# Mutating a minibinder against an XRE family transcriptional regulator

The target was an XRE family transcriptional regulator from Alphaproteobacteria.

Target sequence: MTESTQFVHLWSKTLTILAPPQVRMARAALGISVRQLAERSGVAESTILRFETGRGGILATNLDKVQTTLEEGGVIFISADGGGGPGVRLAK

Starting binder sequence: EPLSILTFRDKDLGNVIEYEMPGSTVARAKALLAEMSRNPDASYEEMLAMGRKHGLDVDGLSEEEWRRASSLDDRLMLVLIAIFRRWRAQQ

Computed backbone of the complex, before any changes:
């Protein structure tokens, strides 16, 4: 375990249940296509598309790869809570 | 070690996520989630105790994250995520 210096990405991954629309939101924020996300994450384009549209499940390891890719691109995922649904924000 | 799949469907968020873990871990996780479903008003500490009863360390999920969850399904999925990530970290 690293020193107590904050690692925002690790903290965010622990907090987040990633919903299909959040992936679409994140891609829009970064200006990238499903194909570009697939290339960058190593997850098949068809897998990402099925998840984003709610038409299929995704292996947790593949969802982690997609999430990590988007977070490294500058996205912060916001969990749904009592005040609102799931969302995204940009790190800068 | 033979891996099995636990599929979790969260109706509220539309998530269908497949967790590939050892079959024994899948069995323990299913038992824990079933007990949590029978005890929807359990506190964070009671949930941790249920985890230990089933041989699972779920303290990767913080009390703040537990309280912030808005439904039983969200809490079940957060616990499942904590189990999965701990197993992966040990690999």
């Amino acid at each position: 375990m690293t020193e107590s210096t904050q690692f925002v990405h690790l903290w965010s991954k622990t907090l987040t249940i990633l919903a299909p629309p959040q992936v679409r939101m994140a891609r829009a924020a970064l200006g990238i296509s499903v194909r570009q996300l697939a290339e960058r994450s190593g997850v098949a384009e068809s897998t990402i598309l099925r998840f984003e549209t709610g038409r299929g499940g995704i292996l947790a390891t593949n969802l982690d790869k997609v999430q990590t890719t988007l977070e490294e691109g500058g996205v912060i995922f916001i969990s749904a809570d009592g005040g609102g649904g799931p969302g995204v924000r940009l790190a800068k | 070690e033979p891996l099995s799949i636990l599929t979790f469907r969260d109706k509220d968020l539309g998530n269908v996520i497949e967790y590939e873990m050892p079959g024994s871990t899948v069995a323990r996780a299913k038992a824990l989630l079933a007990e949590m479903s029978r005890n929807p008003d359990a506190s964070y500490e009671e949930m941790l105790a249920m985890g230990r009863k089933h041989g699972l360390d779920v303290d990767g999920l913080s009390e703040e994250e537990w309280r912030r969850a808005s439904s039983l399904d969200d809490r079940l999925m957060l616990v499942l995520i904590a189990i999965f990530r701990r197993w992966r970290a040990q690999q």

All structures and effects on binding described here were predicted by computation, not measured.

## Trial 1: E18S

Binder E18, in the second strand, made backbone hydrogen bonds with target I58 and A60 and rested against L59. Changing it to serine was expected to hurt binding. Serine kept those contacts, but the binder shifted, losing some packing against target L15 and I17. The glutamate side chain may have helped set the binder's orientation.

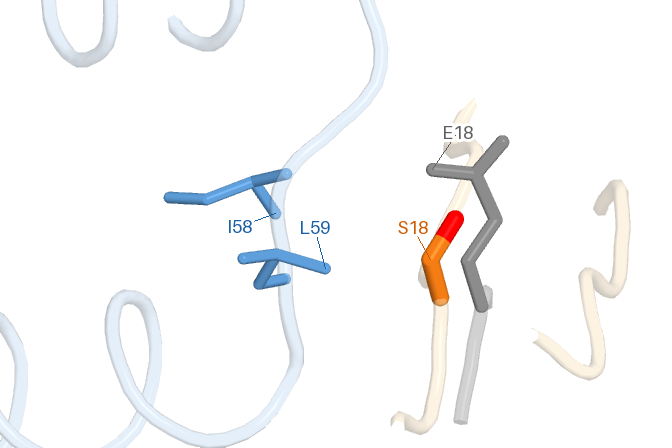
E18S near target I58 and L59, with the old binder laid onto the new pose (old side chain gray, new one orange, target residues blue). Each close-up shows one of several predicted models, with close polar atoms joined by dashes; a bond that most other predictions lack is treated as absent in the text.

## Trial 2: F84Q

Binder F84, in the fourth helix, lay against target A60. The glutamine variant was expected to be a weaker binder than the start. Glutamine only grazed target T61, and other binder residues lost contacts with target I17 and L63. Those wider losses may have mattered more than the ring itself.

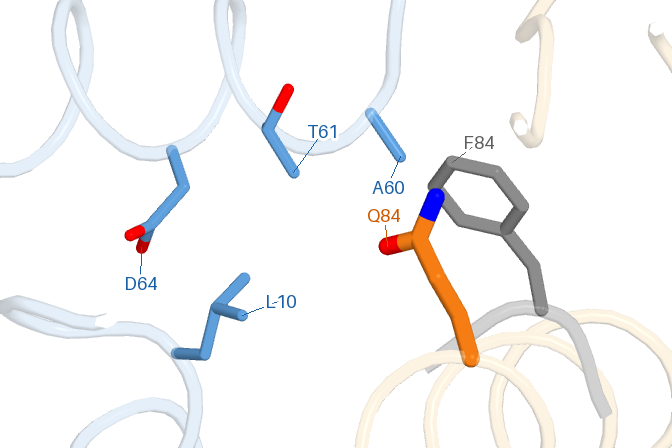
F84Q beside target A60, T61 and D64.

## Trial 3: E18Q

Glutamine, similar in size but uncharged, replaced binder E18 alongside target I58, L59 and A60. Weaker binding was expected, and the mutation was dropped. The local contacts survived, but the pose moved again: binder I81 reached target I17, while the same packing was lost as with serine. Length alone apparently could not substitute for the carboxylate, although no salt bridge explained this.

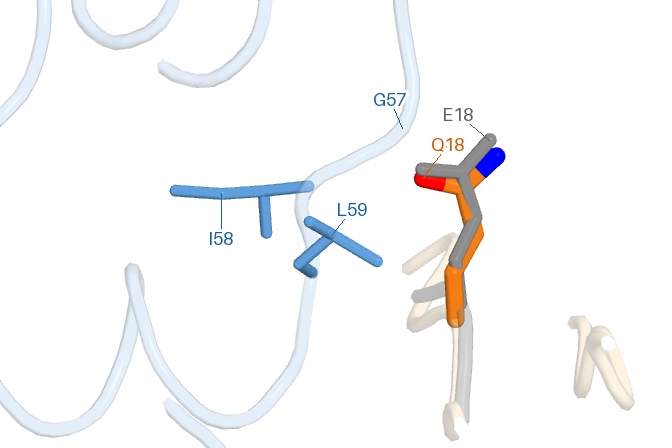
E18Q beside target G57, I58 and L59.

## Trial 4: E18T

Binder E18, paired with the backbone of target I58 and A60, next became threonine. This was expected to hurt greatly, so the starting sequence remained the working design. The variant could not be placed reliably on the target. Threonine usually suits strands, but here its branching may have compounded the loss of glutamate.

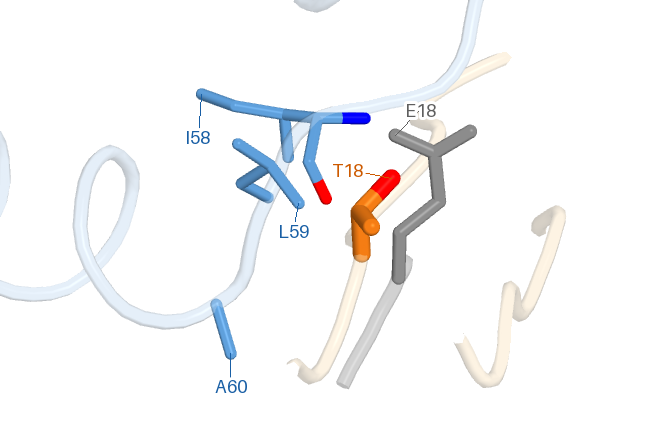
E18T laid onto the earlier design's pose, near target I58, L59 and A60.

## Trial 5: V16T

Binder V16, in the second strand, sat against target G57 and shared a backbone hydrogen bond with I58. Threonine here was expected to help, and V16T entered the working design. The contacts were unchanged and offered no explanation. Threonine keeps valine's shape while trading a methyl for a hydroxyl, which may suit the polar backbone exposed at a glycine.

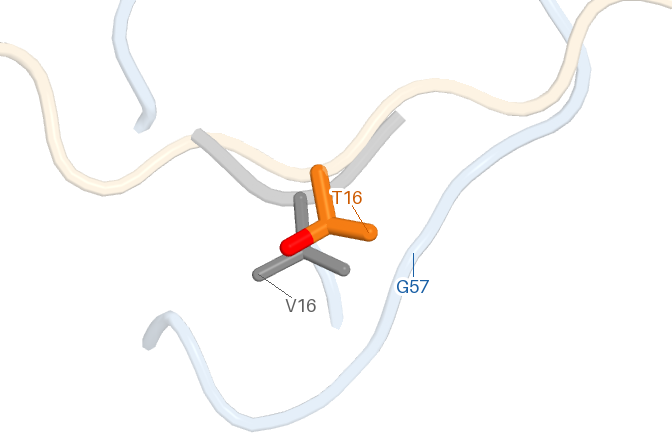
V16T beside target G57.

## Trial 6: R86V

Valine replaced binder R86, a fourth-helix residue that leaned on target W11. The result was expected to be a stronger binder, and the mutation was carried forward with V16T. Valine made no lasting target contact, while binder E18 gained packing against target I58. Any benefit was probably indirect, perhaps from removing a long, flexible, charged side chain that is costly to immobilize.

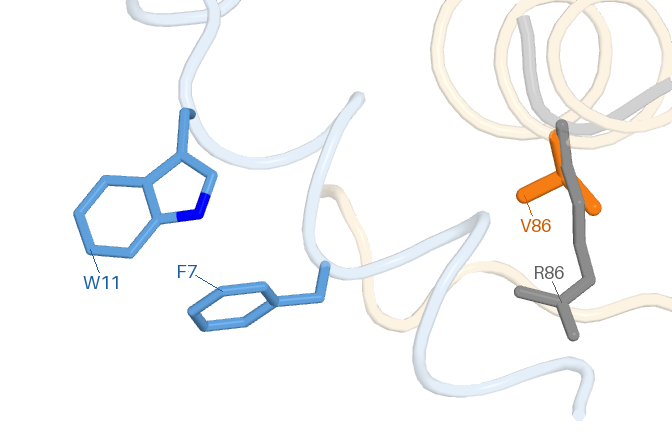
R86V with target F7 and W11.

## Trial 7: I17V

Binder I17, in the second strand, touched target A60 and L63. Shortening it to valine was expected to make little difference, so isoleucine stayed. Valine still reached target A60 but not L63, suggesting that the latter contact contributed little.

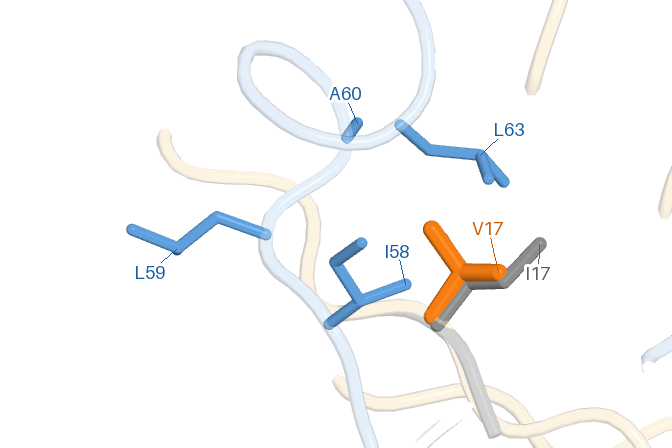
Binder I17V near target I58, L59, A60 and L63.

## Trial 8: G14Y

Binder G14, in the second strand, only brushed target P20 and G54. With tyrosine there, the design was expected to be a far weaker binder and was set aside. No dependable bound arrangement emerged. There may have been no room for a ring, or the backbone may have needed a shape that glycine adopts more easily.

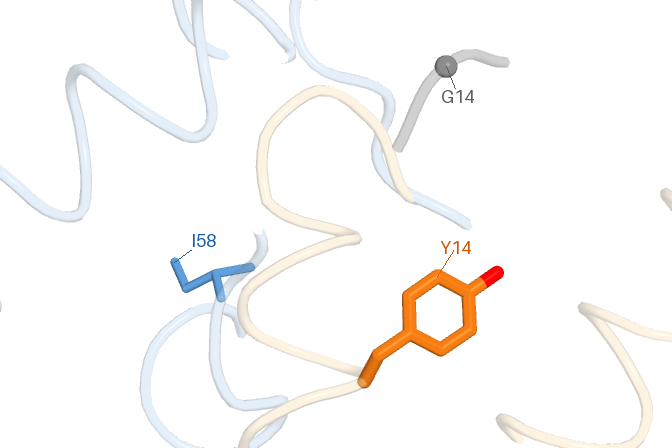
G14Y laid onto the earlier design's pose, near target I58.

## Trial 9: G60I

Binder G60, a loop residue in faint contact with target L15, became isoleucine. Expected binding stayed about level, and the mutation was not kept. Isoleucine also only skimmed target L15, so the added hydrophobic bulk probably buried little surface.

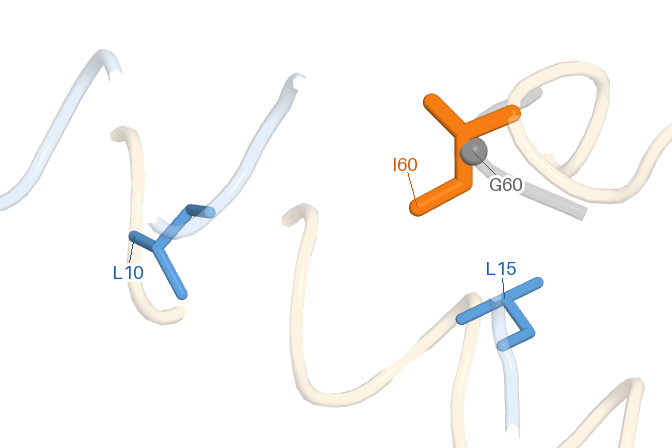
G60I with target L10 and L15.

## Trial 10: D57K

Lysine reversed the charge of binder D57, a loop residue with no persistent target contact. This was expected neither to help nor to hurt, and the working design stood. Lysine likewise found no stable partner. Binder D59 gained packing against target W11 while binder R85 lost its hydrogen bond to the backbone of target K13, changes that may have offset each other.

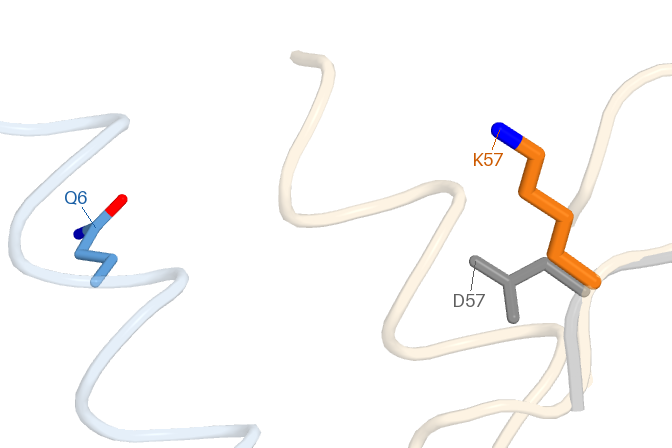
D57K with target Q6.

## Trial 11: E20F

Binder E20, in the second strand, had no regular partner on the target. Substituting phenylalanine was expected to hurt, so glutamate was retained. The ring did settle against target L59, which left the outcome unexplained by contacts. Perhaps that packing could not repay placing a hydrophobic group at a largely exposed position.

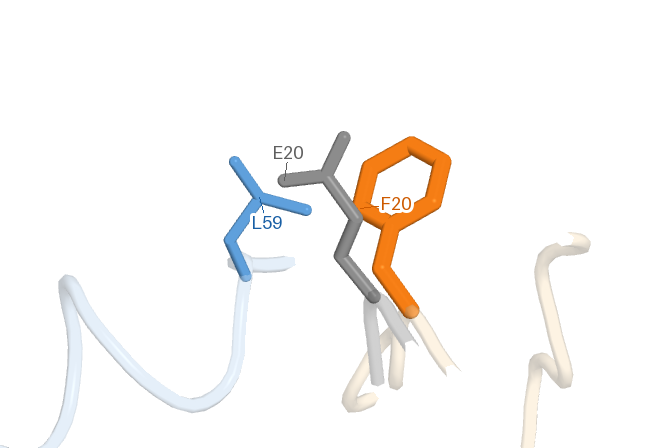
E20F beside target L59.

## Trial 12: M77Q

Binder M77, in the fourth helix, pressed against target I17. Glutamine in its place was expected to give a stronger binder, and it joined V16T and R86V in the working design. It preserved the contact, and binder R85 gained packing against target W11. Glutamine's methylene groups may have covered the target's isoleucine while its amide stayed in water.

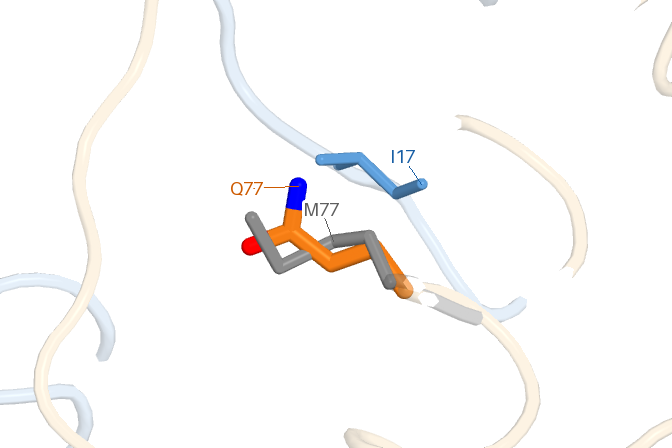
M77Q beside target I17.

## Trial 13: F84D

Binder F84, which now touched both target A60 and T61, became aspartate. Little change in binding was expected, and phenylalanine stayed. Aspartate made only glancing contact with target A60, suggesting that the ring was dispensable in this design. F84Q had been tried before the three retained mutations, so the different background might account for the contrast.

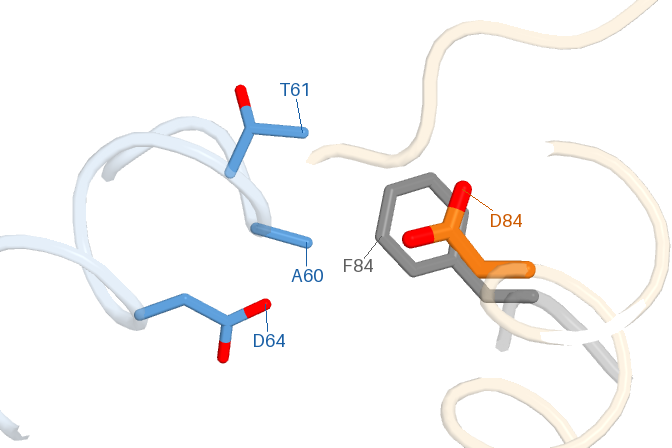
F84D near target A60, T61 and D64.

## Trial 14: I17V

Binder I17 still contacted target A60 and L63 when valine was tried again, this time with Q77 present. The mutation was again expected to be roughly neutral and was left out. As before, only the contact with target L63 disappeared, so the extra methyl group seemed unimportant in either background.

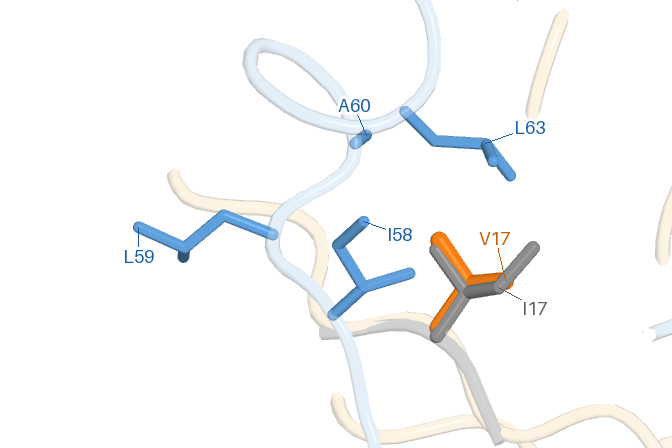
Binder I17V with target I58, L59, A60 and L63.

## Trial 15: F84Y

Tyrosine added a hydroxyl to the ring of binder F84, which rested on target A60 and T61. The variant was expected to bind about as well as the working design and was not adopted. It kept the contact with target A60 but not T61, and binder R85 lost its packing against target W11. Position 84 again appeared tolerant in this background.

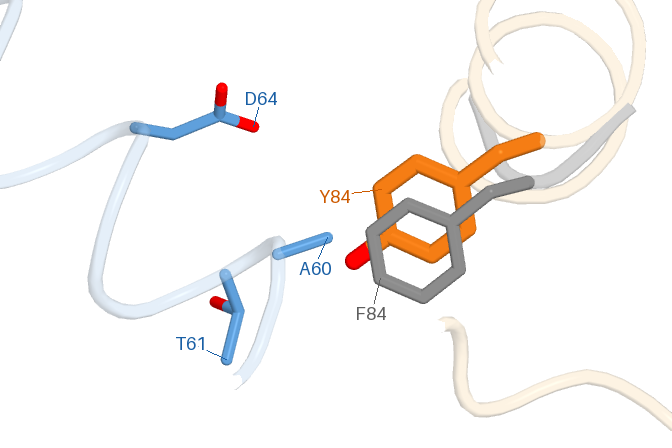
F84Y near target A60, T61 and D64.

## Trial 16: D10L

Binder D10, in the first strand, made only light contact with target I17. Leucine there was expected to hurt severely and was discarded. It packed against target I17, while binder L13 left that residue and met target P86, and binder R88 formed a salt bridge with target D64. Despite the new contacts, leucine may have displaced the binder's L13 loop, or removed an aspartate that helped shape it.

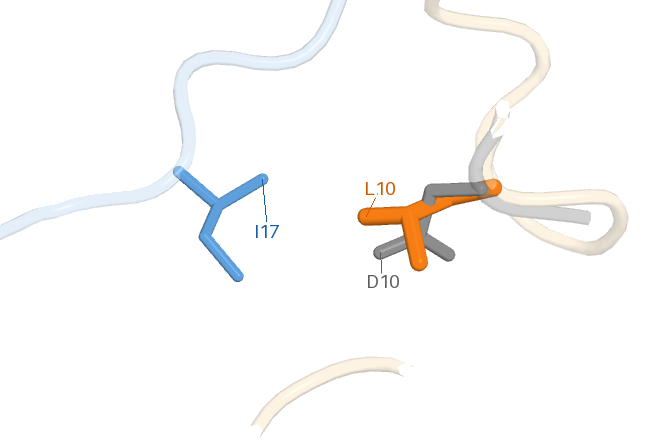
D10L beside target I17.

## The final design and what the target wants

The best design overall carried V16T, R86V and M77Q, and was expected to be a far stronger binder than the start.

Final binder sequence: EPLSILTFRDKDLGNTIEYEMPGSTVARAKALLAEMSRNPDASYEEMLAMGRKHGLDVDGLSEEEWRRASSLDDRLQLVLIAIFRVWRAQQ

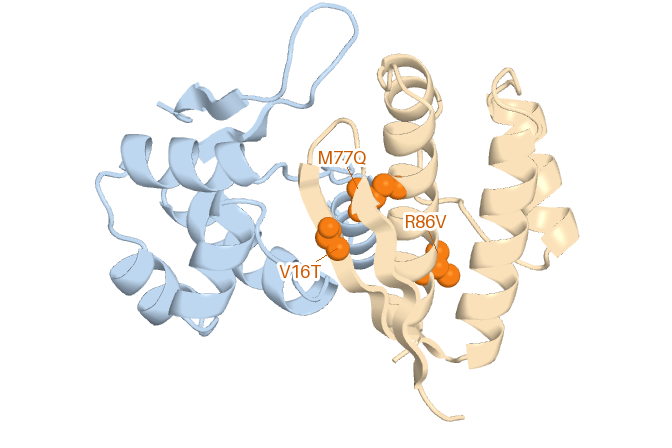
The final complex, with the target pale blue, the binder pale orange and the side chains changed by V16T, M77Q and R86V as orange spheres.

The predictions favored a binder whose second strand paired, through T16 and E18, with the backbone of target I58 and A60, while binder N15 hydrogen-bonded to the backbone of target L18. Beside this, binder L13, Q77, L78 and I81 gathered around target I17, and binder L61, E65, L78 and R85 covered target L15. Several of these binder positions were never varied, so their importance rested on modelled contacts alone.

Among the binder side chains tried, the predictions favored small, polar threonine at 16, glutamate at 18, glutamine over methionine at 77, and valine over arginine at 86. Either isoleucine or valine served at 17. Position 84 accepted phenylalanine, tyrosine or aspartate in the later design, although glutamine was expected to hurt in the starting one.

The predictions argued against replacing binder E18, and against large hydrophobic or aromatic side chains at binder D10, G14 and E20, even where these added a contact with the target.